The target was the DRBM domain of Ribonuclease 3 from Psychromonas ingrahamii.

Target sequence: DPKTRLQEHLQSRKQPLPIYEVLEIKGEAHNQRFTMSCSIDGLKSVQGQGTSRRKAEQIAANKMLDSLSG

Starting nanobody, numbered sequentially along the chain: QVQLQESGGGLVQAGGSLRLSCAVSGSSFKFLLMDWYRQAPGKQRELVASLTNAGNIEYADSVKGRFTITRDNAKNTVYLQMNSLKPEDTAVYYCHAIQKSEYYPGRLEHYWGQGTQVTVSS

Predicted structure:
């Protein structure tokens, strides 16, 4: 689970935990799309999109993990 | 002005049930998404349950099968039915709501309640 991996990564480095926020919700009944931000104080903010809030958060967390490894 | 007021918290024995309510005041509130979050001492605030105006529902894995989120549109109220409570569920529970901004297209407005304490004794 990328959200768990991101949290563990940050905790091991005594960094602030990530904050997830809903930025946008588009679509109708059974076809909503969520844009979620993942932010770490003192670092950067990335976004993920998905068909559910959880999926969008997972995508954002993966992007943040990739950003922290580069 | 939109305001959220939680109620229904309290002390309950493990295995028990509670029903939390979140009443939304404000005649112009146009519900897009309403959530329950919780925060235990020393822990990060976590999403518990989420309900959209499209009827999509999501639960945290730790509460699936035990908690149910519902909404009464006529009363502008969201409920969290909490069954089979465990000491690990002890936290302050917060109501959170989102609507589209009436002044700035594309912008979301976020509202938070002040929280209600749930304590589950072993």
């Amino acid at each position: 689970d990328p959200k768990t991996r991101l949290q563990e990564h940050l905790q091991s480095r005594k960094q602030p935990l990530p904050i997830y926020e809903v930025l946008e919700i588009k679509g109708e009944a059974h076809n909503q799309r969520f844009t979620m931000s993942c932010s770490i104080d003192g670092l950067k903010s990335v976004q993920g999109q998905g068909t559910s809030r959880r999926k969008a958060e997972q995508i954002a967390a993966n992007k943040m993990l990739d950003s922290l490894s580069g | 002005q939109v305001q959220l007021q939680e109620s229904g918290g309290g002390l309950v024995q493990a295995g028990g049930s509670l029903r939390l309510s979140c009443a939304v005041s404000g005649s112009s509130f146009k519900f897009l998404l309403m959530d329950w979050y919780r925060q235990a001492p020393g822990k990060q605030r976590e999403l518990v349950a989420s309900l959209t105006n499209a009827g999509n529902i999501e639960y945290a894995d730790s509460v699936k099968g035990r908690f149910t989120i519902t909404r009464d549109n006529a009363k502008n109220t969201v409920y969290l039915q909490m069954n089979s409570l465990k000491p690990e569920d002890t936290a302050v529970y917060y109501c959170h709501a989102i609507q589209k901004s009436e002044y700035y297209p594309g912008r979301l407005e976020h509202y938070w309640g002040q929280g209600t304490q749930v304590t589950v004794s072993s």

Nothing was measured in a lab: every structure and outcome here was a computed prediction.

## Mutant 1: H110->K

H110, in the binder's CDR3, only grazed target V22. With H110->K, predicted binding got better, and this mutant became the parent, the design on which further mutations were made.

K110 formed a hydrogen bond to the backbone of V22, while binder E58 stopped packing against target R53. V22 lies in a strand, and the long, flexible lysine probably reached a backbone carbonyl that histidine could not use.

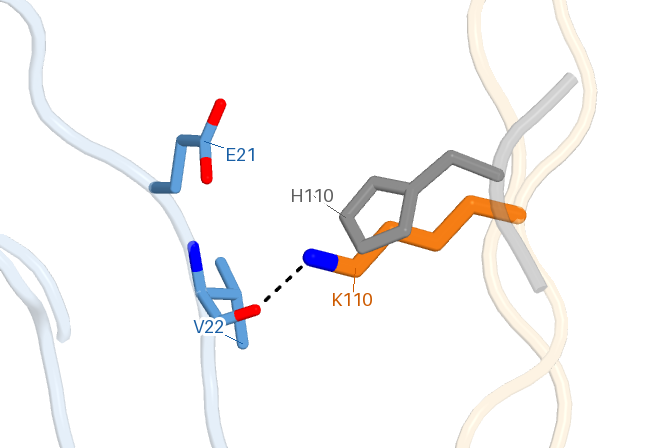
H110->K beside target E21 and V22, with the old side chain in gray, the new one in orange and target residues in blue. Only one of the repeated predictions is pictured each time, with dashes for its possible hydrogen bonds; only those that persist from model to model count as bonds in the text.

## Mutant 2: L108->D

L108 in CDR3 lay against target V22, L23 and E24. Per the model, binding after L108->D moved sharply downward, and the parent was kept.

The mutant could not be placed reliably on the target. Aspartate likely removed useful nonpolar packing, and its negative charge may also have been unwelcome beside E24.

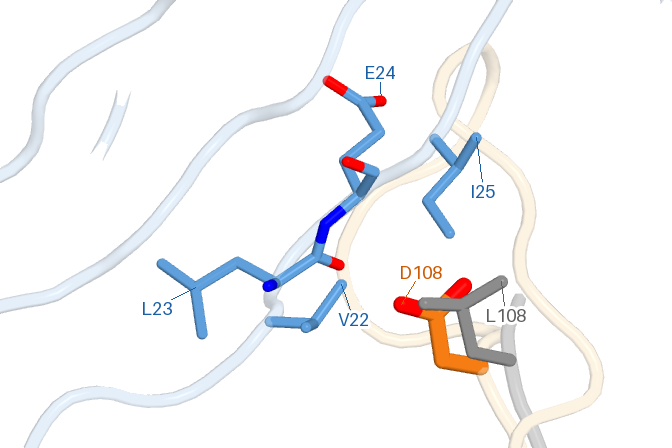
L108->D laid onto the parent's pose, with target V22, L23, E24 and I25.

## Mutant 3: N53->Q

N53 in CDR2 made a hydrogen bond to target Q32. The N53->Q mutant showed a gain in predicted affinity and became the parent.

Q53 had no lasting contact with the target, but binder E58 now packed against target R54, and the backbone of binder Y59 hydrogen-bonded to that arginine. Releasing Q32 may have let CDR2 settle more favorably against the helix carrying R54.

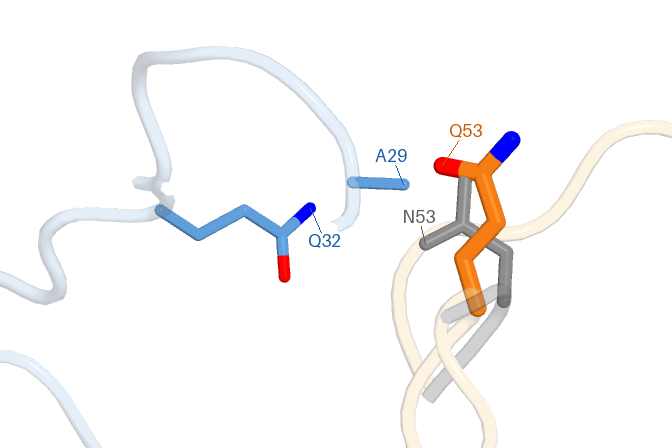
N53->Q with target A29 and Q32.

## Mutant 4: F29->S

F29 in CDR1 had no consistent contact with the target. The modelled interface after F29->S was plausibly less stable, so the mutation was dropped.

S29 also stayed clear of the target, leaving the result unexplained by contacts. The aromatic ring may have helped support the shape of CDR1.

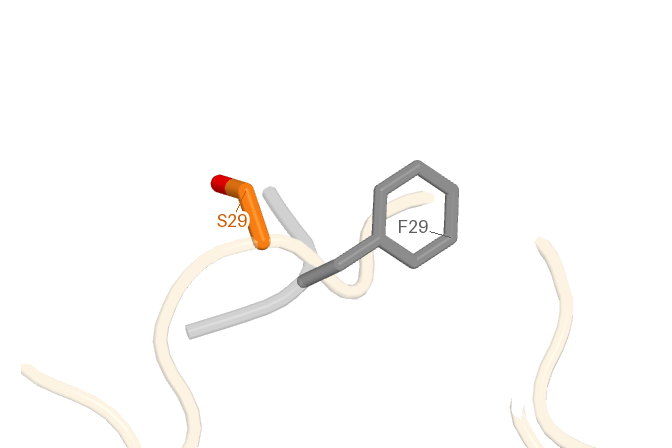
F29->S, with no target residue close enough to draw.

## Mutant 5: I57->A + E109->D

Neither I57 in CDR2 nor E109 in CDR3 steadily touched the target. When it came to I57->A + E109->D, predicted binding improved, and both mutations passed into the parent.

The new residues made no steady contact either, but their neighbors changed partners. Binder Q53 packed against target A29 and binder E58 hydrogen-bonded to target S52, while the bond from binder Y59 to target R54 disappeared. A small adjustment of CDR2 could account for the gain, though neither mutation was tested alone.

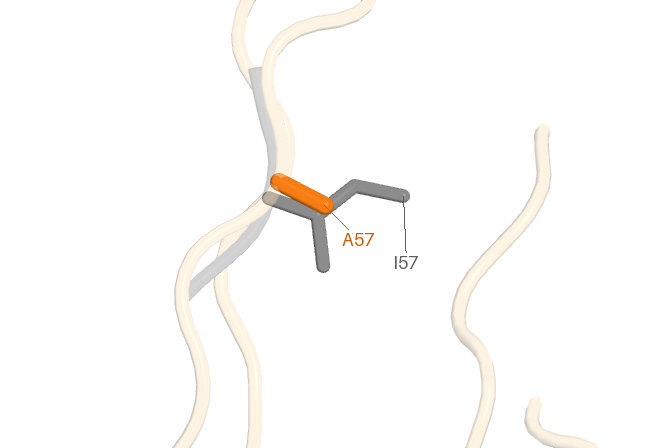
I57->A, with no target residue near enough to show.

## Mutant 6: K100->S

K100 in CDR3 had no regular partner on the target. Relative to the parent, computed binding after K100->S moved downward, and lysine stayed.

S100 brushed target I25, and binder L108 gained packing against target L23 and I25. However, binder L32 lost I25, and binder L47 lost target R53. The new contacts apparently did not repay those losses.

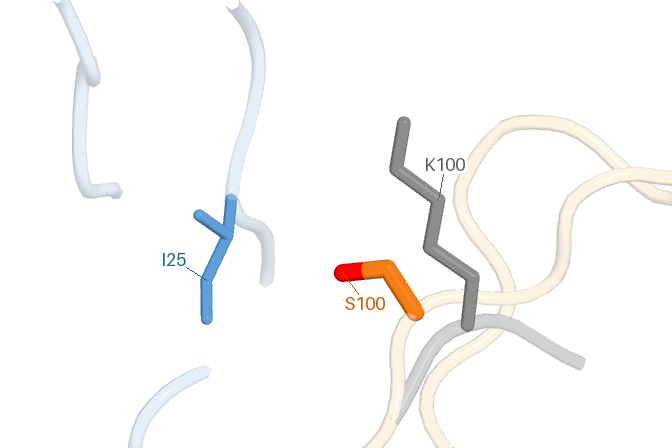
K100->S with target I25.

## Mutant 7: F31->M

F31 in CDR1 made no sustained contact with the target. The F31->M mutant showed essentially no change in predicted affinity and was not carried forward.

M31 found no partner either. One large hydrophobic side chain presumably served about as well as another here.

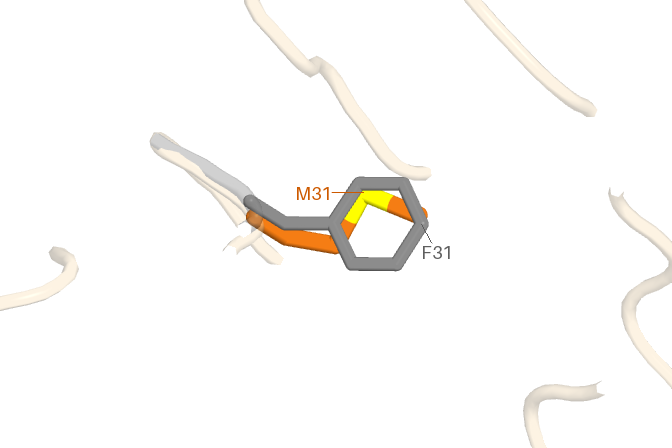
F31->M, with no target residue within drawing range.

## Mutant 8: E102->P

E102 in CDR3 did not engage the target in any lasting way. After E102->P, the predicted interface was plausibly less stable, and the parent stood.

P102 remained out of contact, but the interface shifted. Binder K100 reached target I25 and the backbone of G27, and binder E58 bonded to the backbone of target R53. Meanwhile binder L32 and L33 lost I25, and binder Y37 lost its hydrogen bond to R53. Proline restricts the backbone, so it may have reshaped CDR3 at the expense of more valuable contacts.

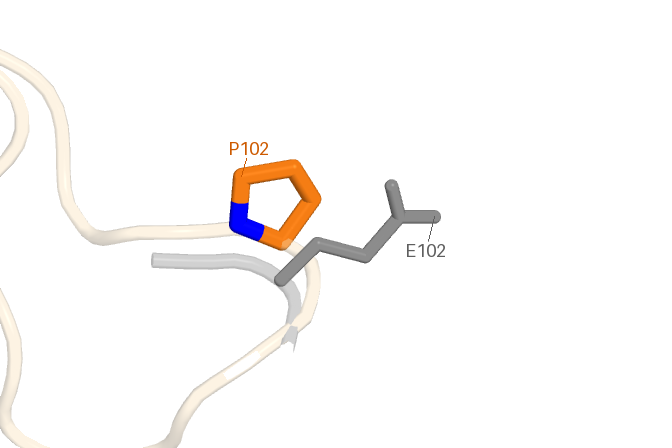
E102->P, with no target residue close enough to appear.

## Mutant 9: L32->P + S50->A

Binder L32 in CDR1 rested on target I25, and S50 in CDR2 hydrogen-bonded to target R53. With L32->P + S50->A, predicted binding got much worse, and neither mutation was kept.

P32 still packed against I25, but A50 hardly reached R53. Binder L33 moved from I25 to R53, binder K100 picked up I25, and binder E58 bonded to the R53 backbone. The missing hydroxyl, a proline-induced change in CDR1, or both could have been responsible.

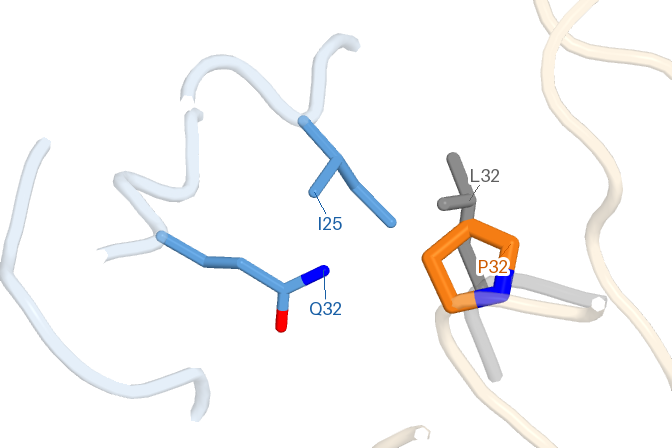
L32->P with target I25 and Q32.

## Mutant 10: I98->Y

I98 in CDR3 sat against target V22. Per the model, binding after I98->Y fell far below that of the parent, which was retained.

No dependable arrangement of the complex emerged. A likely reading is that the space beside V22 suited a compact aliphatic side chain and could not accommodate a long ring with a polar tip.

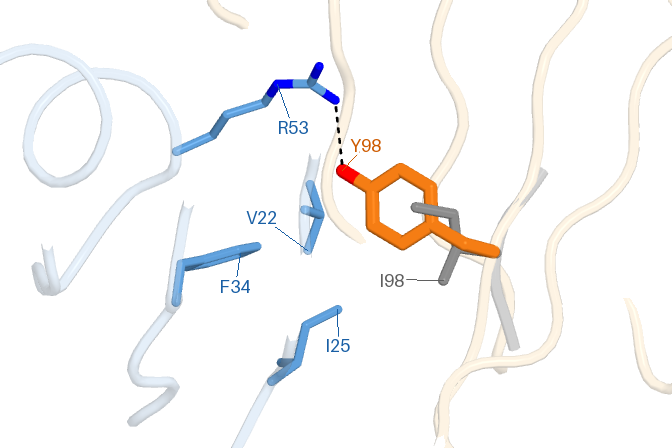
I98->Y with target V22, I25, F34 and R53.

## Mutant 11: K30->S + Y104->R

K30 in CDR1 and Y104 in CDR3 both lacked stable target contacts. The K30->S + Y104->R mutant had about the same predicted affinity as the parent and did not replace it.

Neither new residue engaged the target. Both positions seemed tolerant of altered size and charge, although opposing effects could have cancelled.

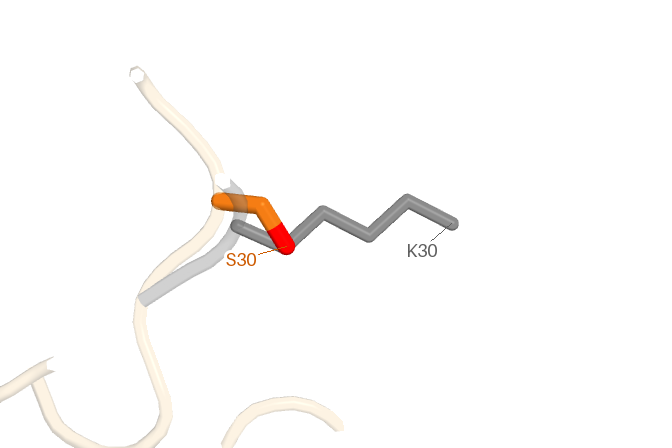
K30->S, with no target residue near enough to draw.

## Mutant 12: L33->Y

L33 in CDR1 packed against target I25 and F34. The modelled interface after L33->Y was plausibly far less stable, so leucine stayed.

Y33 kept both partners and added packing and a hydrogen bond with target Q32. Binder K100 also gained I25, and binder E58 bonded to the backbone of target R53. Yet binder L32 lost I25, and framework Q44 lost its hold on target P16 and L17. The larger ring may have tilted the nanobody, buying local contacts at the cost of the wider fit.

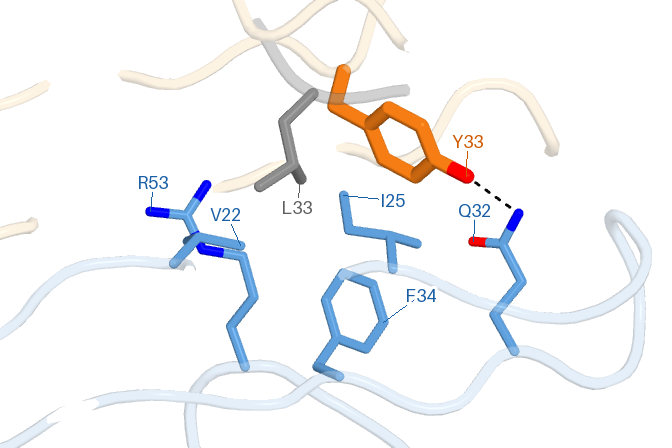
L33->Y with target V22, I25, Q32, F34 and R53.

## Mutant 13: L33->A + S50->N

In the parent, L33 covered target I25 and F34, while S50 bonded to target R53. When it came to L33->A + S50->N, predicted binding got much worse, and the pair was discarded.

The binder's placement was too uncertain to read contacts from. Alanine may have left a hydrophobic gap and asparagine may have crowded R53, but this mutant could not separate the two effects.

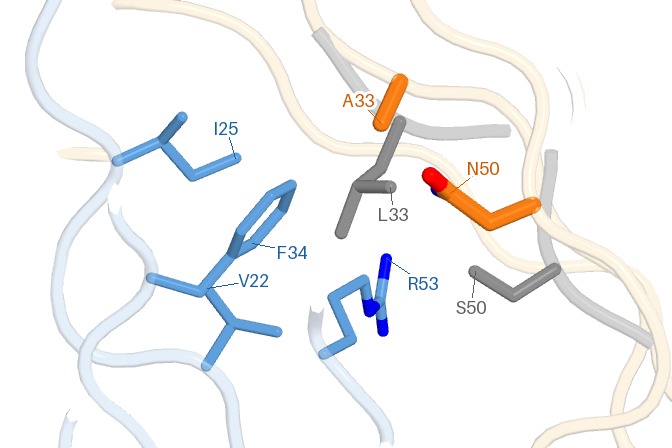
L33->A + S50->N with target V22, I25, F34 and R53.

## Mutant 14: S50->A + K110->R

Binder S50 hydrogen-bonded to target R53, and binder K110 to the backbone of target V22. Computed binding after S50->A + K110->R moved steeply downward, leaving the parent in place.

The model gave no trustworthy pose. Alanine cannot make serine's side-chain hydrogen bond, and arginine, though still positive, presents its donors in a different geometry from lysine. Either change might have caused the loss.

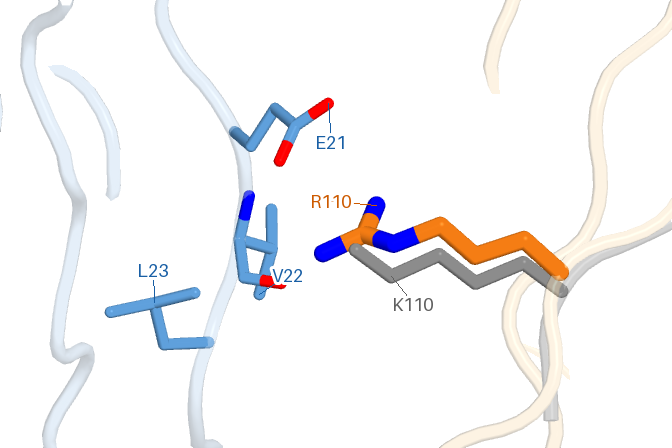
K110->R laid onto the parent's pose, with target E21, V22 and L23.

## Mutant 15: L108->N

In the current parent, L108 leaned on target V22 and E24. The L108->N mutant showed a large loss in predicted affinity and was set aside.

No reliable complex was predicted. Since neutral asparagine fared badly, as aspartate had, charge repulsion alone could not explain this position. The shared problem was more likely the loss of leucine's nonpolar surface against the strand.

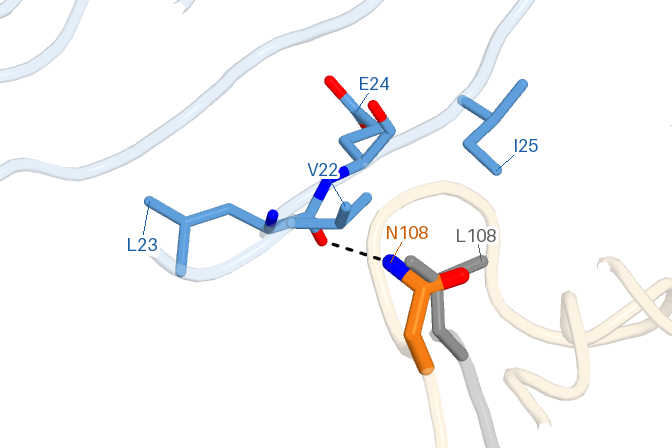
L108->N with target V22, L23, E24 and I25.

## Mutant 16: L33->A

Binder L33, the partner of target I25 and F34, was mutated with S50 left intact. After L33->A, the predicted interface was plausibly much less stable, and the parent was kept.

The mutant had no well-defined position on the target. This mutation alone was thus enough for a loss like that of mutant 13, leaving the effect of S50->N unknown. With alanine apparently too small and tyrosine too large, the site seemed to select for size.

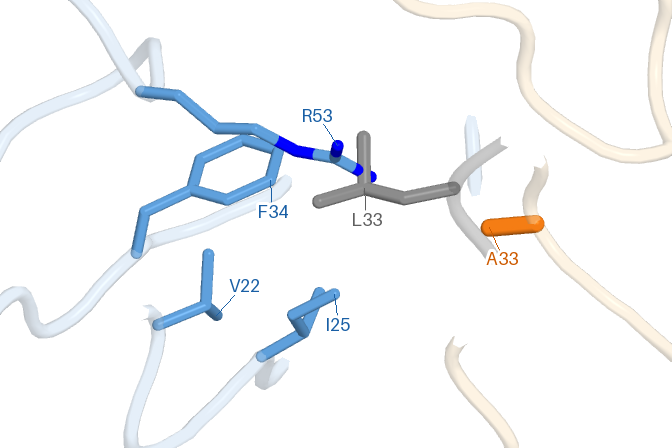
L33->A with target V22, I25, F34 and R53.

## Mutant 17: D35->N + K110->I

D35 in CDR1 formed a salt bridge with target R53, and binder K110 bonded to the target backbone at V22. With D35->N + K110->I, predicted binding got far worse, and both mutations were dropped.

The model could not settle on a binding mode. Asparagine lacks the charge for a salt bridge and isoleucine has no side-chain donor, so both interactions probably suffered. Their separate costs remained unknown.

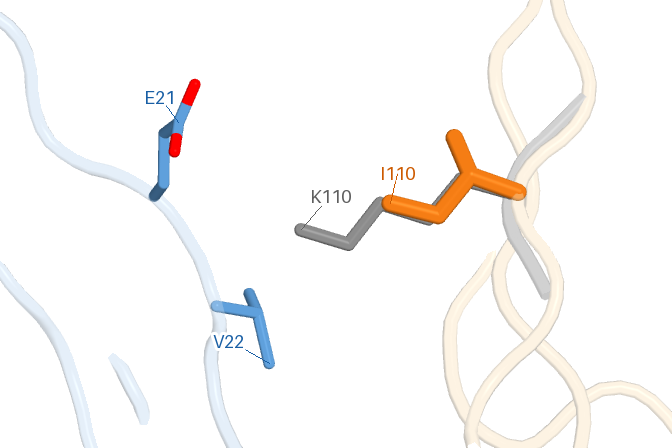
K110->I laid onto the parent's pose, with target E21 and V22.

## Mutant 18: K110->Q

Binder K110, hydrogen-bonded to the backbone of target V22, was the only residue mutated. Per the model, binding after K110->Q moved far downward, so lysine was retained.

Q110 merely skimmed V22. Binder Q44 also lost its packing with target P16, and binder S50 its bond to target R53. Glutamine can donate hydrogen bonds, as can the original histidine, so lysine's advantage probably lay in its reach or its positive charge.

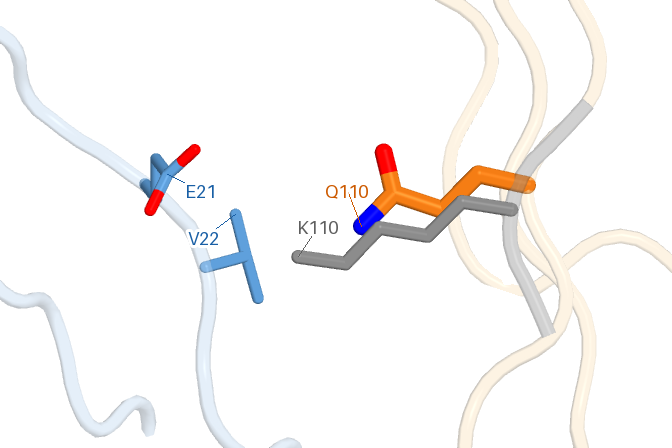
K110->Q with target E21 and V22.

## The final design and the target's preferences

The best design was mutant 5, carrying H110->K + N53->Q + I57->A + E109->D. Its predicted binding was far better than that of the starting nanobody, although confidence in the modelled interface was only moderate.

Final sequence: QVQLQESGGGLVQAGGSLRLSCAVSGSSFKFLLMDWYRQAPGKQRELVASLTQAGNAEYADSVKGRFTITRDNAKNTVYLQMNSLKPEDTAVYYCHAIQKSEYYPGRLDKYWGQGTQVTVSS

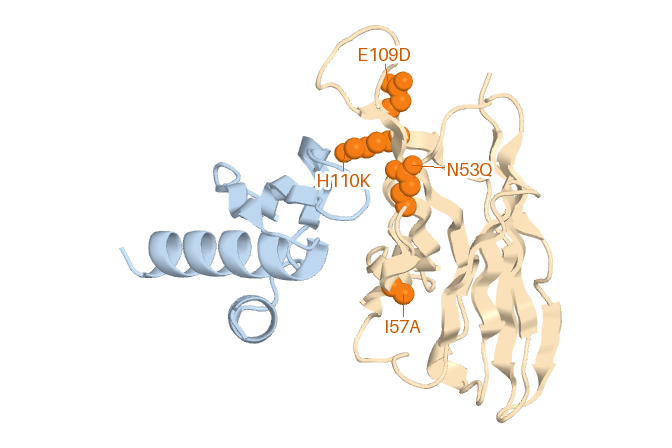
The final complex, with the target in pale blue, the binder in pale orange and the side chains that differ from the start as orange spheres.

Along the target's strands, the predictions favored medium-sized aliphatic side chains: binder L33 on target I25 and F34, with L32 beside it on I25, binder I98 on target V22, and binder L108 on target V22 and E24. They also favored lysine at binder position 110, where it could bond to the V22 backbone.

Around target R53, the favored arrangement combined the binder's acidic D35, the hydroxyls of Y37 and S50, and packing from L47. D35 and S50 were only mutated alongside other residues, so their individual importance was less certain. Binder E58 held target S52 and R54, binder Q53 met target A29, and framework Q44 reached target P16 and L17.

The predictions argued against alanine or tyrosine at binder position 33, tyrosine at 98, small polar residues at 108 and giving up lysine at 110. Positions 30, 31 and 104 appeared tolerant of the mutations tried. Lacking a target contact did not make a position safe to change, however: F29->S, K100->S and E102->P all weakened predicted binding.